Mutating a minibinder against a Lokiarchaeota Roadblock/LAMTOR2 protein

The target is a Roadblock/LAMTOR2 domain-containing protein from a Candidatus Lokiarchaeota archaeon.

Target sequence: MSSNKSQNIPDYEKLSDILIEIKKEGKFSGVFLSYLDGRLLIKETQENYNLKDFIPMIASVLKSADGLGKTIGGRKLNKIIAQLEDISLMILRNNERNMFLTLIINEFSRVNSVLDNINIYFKKINQYC

Starting binder: GKEEMEEIYEFFKNVIPMKLFFEGDEEPLTVIANDVGYWMDRGMYSLQDILKELYKENQPEGRAERAERQ

All structures and binding effects here are computed predictions, not measurements.

The first mutant combines N14→L and L47→M in the binder, and predicted affinity stays level with the start. L14 reaches target F54 and makes a backbone hydrogen bond to target E85, while M47 keeps target S64 but lets go of V61. Gain and loss may cancel. The starting sequence remains the working design, the one each new mutant is built on.

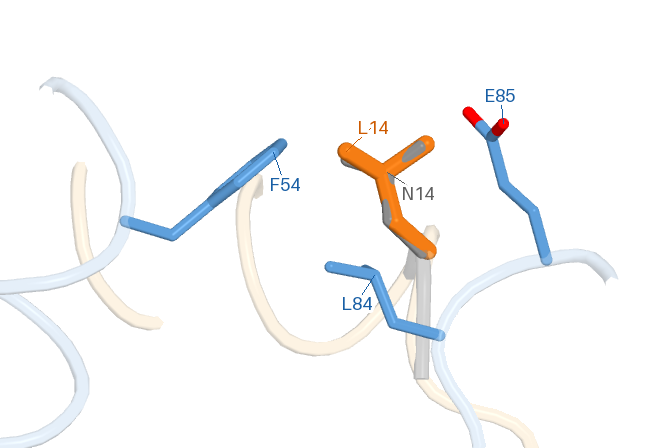
N14→L near target F54, L84 and E85, with the old side chain gray, the new one orange and the target residues blue. Throughout, dashed lines are the polar contacts of just the one model drawn; the text counts only contacts that most of the models share.

F21→Y with L51→T computes as strongly negative for binding. Y21 preserves the phenylalanine's contacts with target N78, K79 and I81. In the binder's third helix, however, L51 rests against target S64 and A65, whereas the shorter, more polar threonine hardly reaches the surface. That makes L51→T the likelier cause, though the pair doesn't isolate it.

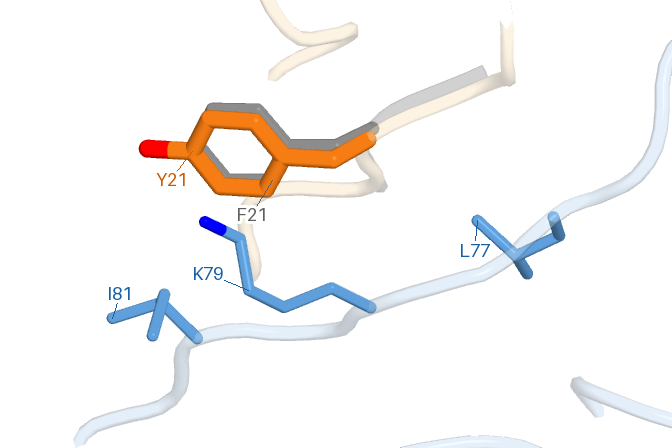
F21→Y beside target L77, K79 and I81.

Versus the working design, I16→K is predicted to bind about equally well. This position in the binder's first strand trades a backbone hydrogen bond to target Q83 for packing against the same residue. Binder F11 and M18 pick up target I58 while other contacts from the first helix drop away. The mutation isn't kept.

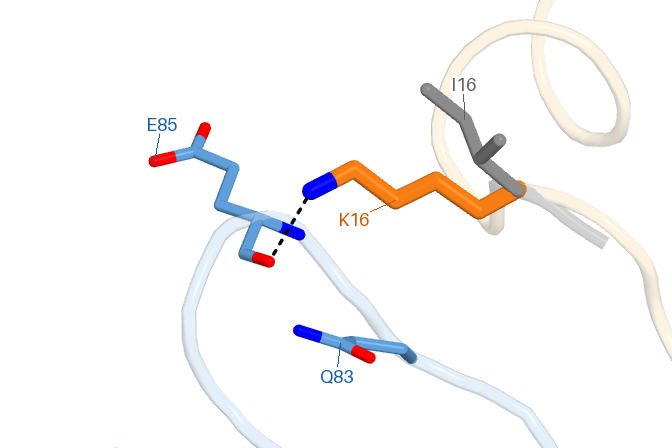
I16→K beside target Q83 and E85.

When N14→S and L20→I are modeled together, the complex is stabilized. S14 only grazes the target, as the asparagine does. The strand residue at 20 shifts from target L77 to I80, and nearby, binder F22 gains target G69 and R75 while binder E23 gains target N78. Beta-branched isoleucine suits strands and may seat this one better, but neither mutation is tested alone. Both enter the working design.

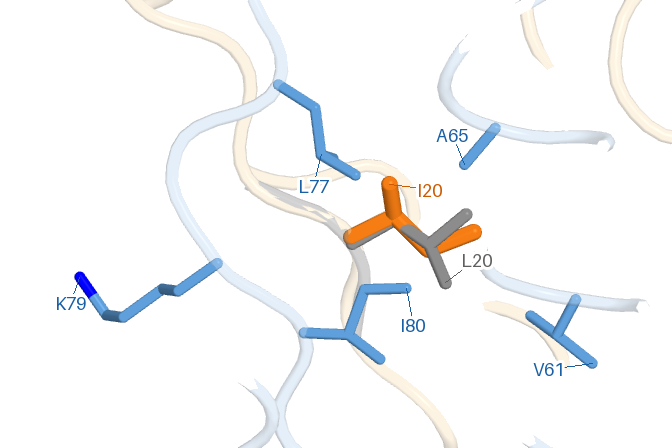
L20→I among target V61, A65, L77, K79 and I80.

For I20→V plus Y55→F, predicted affinity falls sharply. V20 still touches target I80. Y55 lies against target L68 and I72, and phenylalanine retains only I72. Farther off, binder V15 loses target L84, and binder P17 loses its backbone hydrogen bond to target Q83. These small trims seem to disturb the fit broadly, and this mutant alone can't say which matters more.

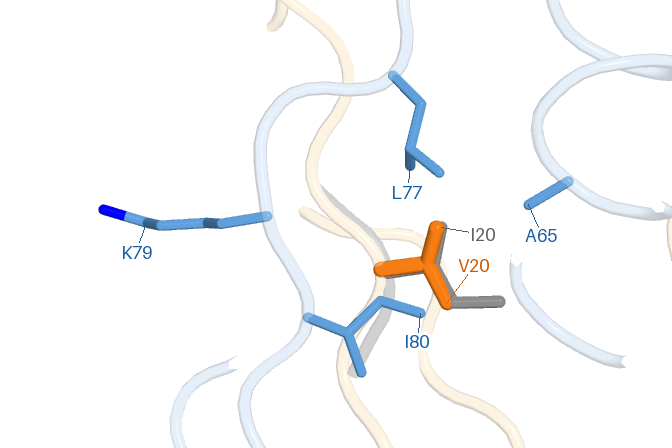
I20→V among target A65, L77, K79 and I80.

The computed outcome of E23→D with Q48→E is negative for binding. The shorter D23 keeps the backbone bond to target K76 and hydrogen-bonds to N78, but stops packing against either. E48 gives up target L68 and a hydrogen bond to the G67 backbone, gaining a backbone bond to S64. Either lost reach in the loop or the missing amide could contribute.

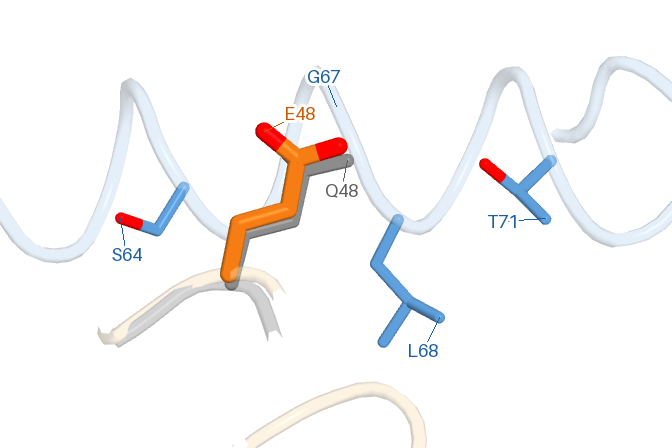
Q48→E facing target S64, G67, L68 and T71.

K52→R is expected to bind about as well as the working design and isn't adopted. Both side chains lean on target L68, presumably through their aliphatic stems. A hydrogen bond appears between binder Y55 and target R75 without a clear benefit.

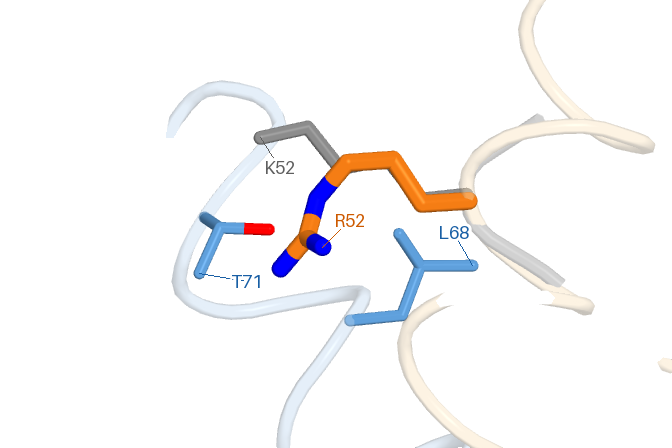
K52→R near target L68 and T71.

Modeling V15→Y destabilizes the complex. The loop valine sits against target A82 and L84, and tyrosine keeps both while adding Q83. The contacts don't explain the drop, although the larger ring may be awkward to accommodate.

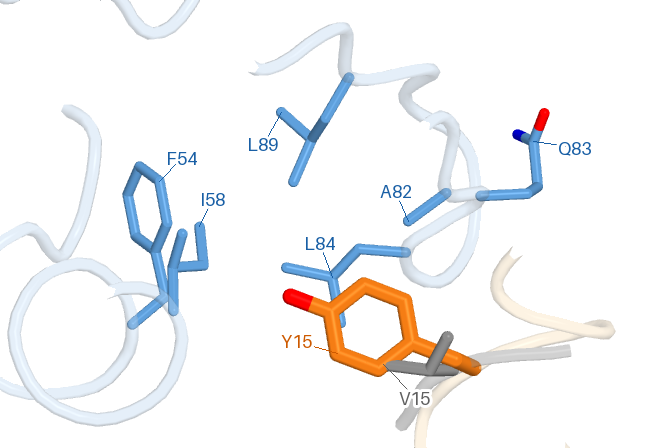
V15→Y among target F54, I58, A82, Q83 and L84.

With E23→R and L47→V, predicted affinity falls. R23 retains the backbone bond to target K76 but no longer lies against that lysine, perhaps because both are positive. V47 loses target V61. Since M47 loses the same contact in a mutant that stays level, suspicion leans toward the charge reversal.

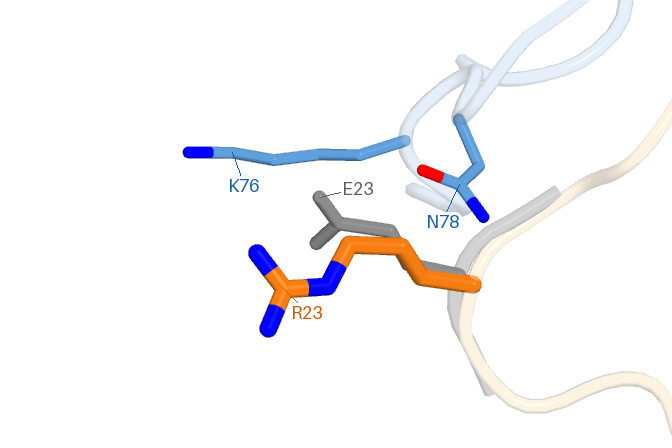
E23→R beside target K76 and N78.

F21→M with F22→Y computes as flat for binding, so neither is kept. M21 maintains backbone pairing with target N78 and K79 but loses I81. Y22 stays among target A65, G69, R75 and L77, exchanging contact with L68 for a hydrogen bond to the A65 backbone. The strand appears to tolerate these bulky replacements, at least together.

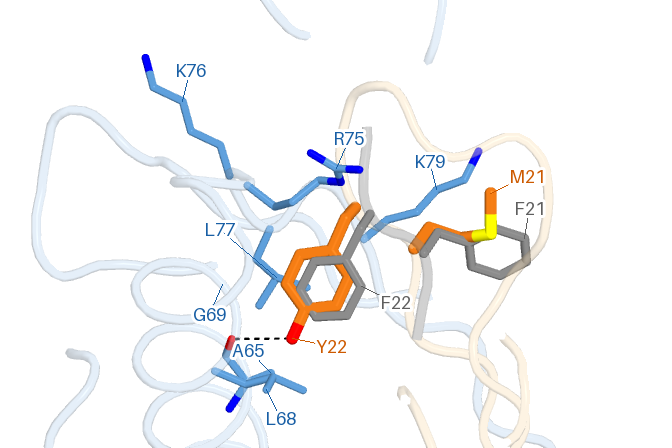
F22→Y and F21→M with target A65, L68, G69, R75, L77 and K79.

Against the working design, L29→E is predicted to bind far worse. L29, in the binder's second strand, only brushes target L68, and glutamate makes no lasting target contact. Yet binder V15 loses target L84, and the backbone bond from binder P17 to target Q83 goes too. The leucine probably supports the binder's own hydrophobic packing, where a charge would be costly.

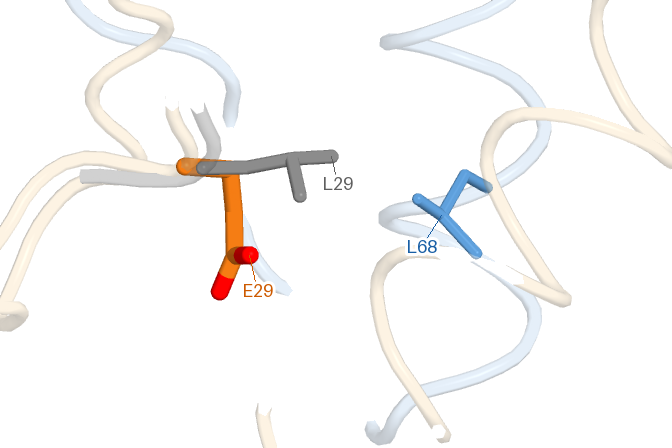
L29→E near target L68.

When P17→E is modeled, the complex is stabilized, and the mutation joins the working design. E17 keeps the backbone bond to target Q83 without the proline's packing there. Neighboring binder I16 now settles against target Q83 and L84, while binder V15 leaves target A82. No new salt bridge appears, so the gain may come from freeing the strand of proline's rigid geometry.

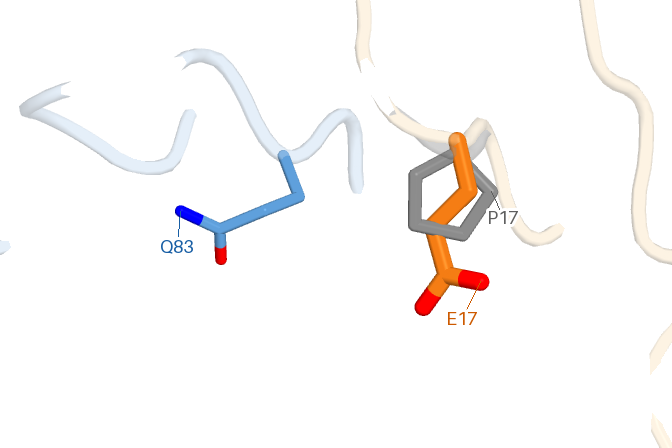
P17→E beside target Q83.

For I20→V on its own, predicted affinity stays level, and isoleucine is retained. Valine, also beta-branched, holds on to target I80 and gives up A65. This points to Y55→F, or the combination, as the source of the earlier large drop, with the caveat that the binder now carries E17.

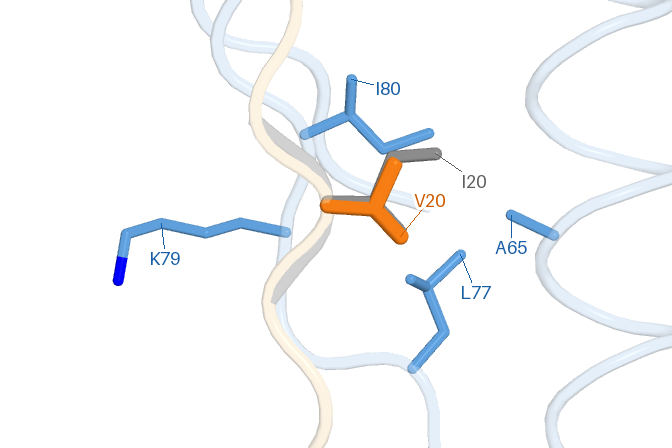
I20→V with target A65, L77, K79 and I80.

The computed effect of E23→Q with L51→A is negative for binding. Q23 reproduces the glutamate's contacts with target K76 and N78, though without the charge. A51 falls short of target S64 and A65, and binder Q48 loses target L68. As with threonine, shrinking position 51 plausibly leaves a gap against the target helix.

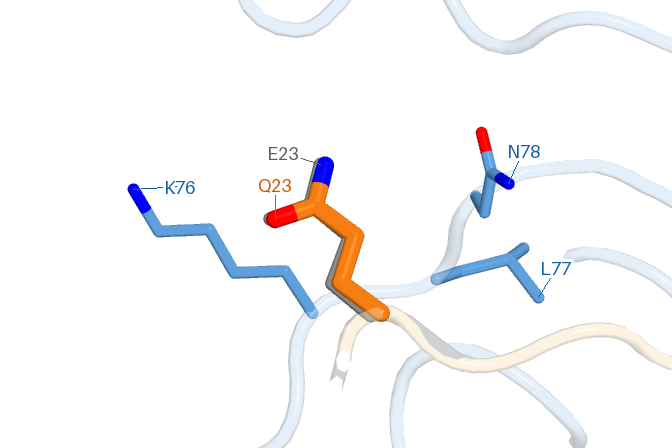
E23→Q near target K76, L77 and N78.

Versus the working design, S14→E plus Q48→E is predicted to bind about equally well and isn't carried forward. E14 makes firmer contact with target F54 than serine does. E48 again loses target L68 and the bond to G67, while forming a backbone bond to S64. Unless E14 is compensating, this suggests E23→D is the more damaging half of the earlier pair.

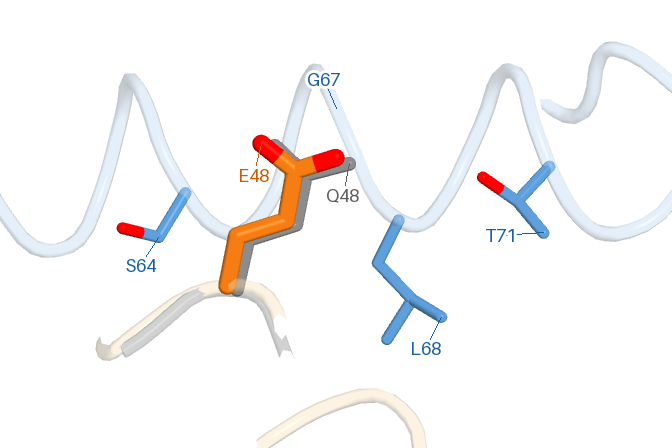
Q48→E alongside target S64, G67, L68 and T71.

Modeling D25→I leaves the stability of the complex essentially unaffected, so aspartate stays. Its salt bridge to target R75 gives way to isoleucine packing against that arginine, and binder G24 adds a backbone hydrogen bond to it. The salt bridge looks replaceable.

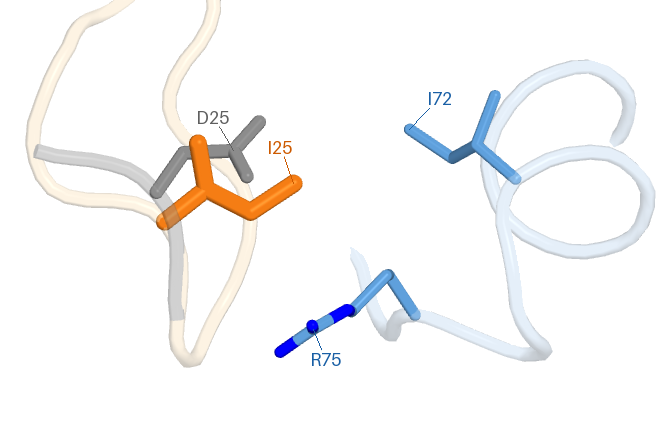
D25→I near target I72 and R75.

For F22→W with Y55→K, predicted affinity holds level, and neither is adopted. W22 hydrogen-bonds to the target A65 backbone and keeps L68, R75 and L77, but loses G69 and I72. K55 keeps target I72, loses L68 and brings a positive charge close to R75. Tryptophan may offset a cost at 55, but evidently losing the tyrosine and its L68 contact isn't always damaging.

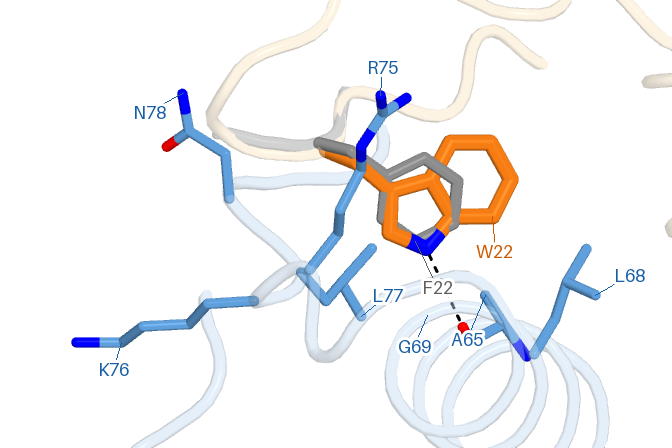
F22→W among target A65, L68, G69, R75 and L77.

The best design overall carries N14→S, P17→E and L20→I. It is predicted to bind better than the start, with a confidently modeled interface.

Final binder: GKEEMEEIYEFFKSVIEMKIFFEGDEEPLTVIANDVGYWMDRGMYSLQDILKELYKENQPEGRAERAERQ

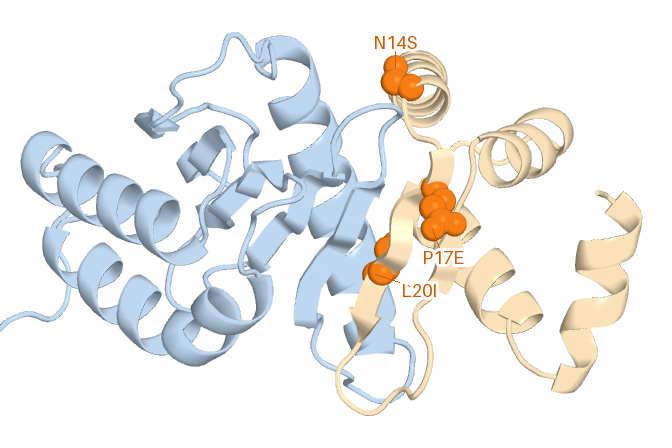
The final complex, with the target pale blue, the binder pale orange and side chains that differ from the start as orange spheres.

The predictions favor a binder strand, positions 16 to 23, whose backbone pairs with the target from K76 to Q83. Along it they prefer glutamate to proline at 17 and suit a beta-branched hydrophobic residue at 20, against target I80. Large side chains fit at 21 and 22, with an aromatic at 22 spanning target A65, R75 and L77. Glutamate is the safest choice at 23, since every mutant replacing it does worse, though each also carries another mutation.

Over the target's helical face, the models favor hydrophobic cover from binder F11, F12, M18, L47 and especially a full-sized L51, with Y55 the safest option beside target L68 and I72. Binder positions 14, 16, 25 and 52 look more forgiving. The predictions argue against small residues at 51, tyrosine at 15 and a negative charge at 29, where leucine matters despite scarcely meeting the target.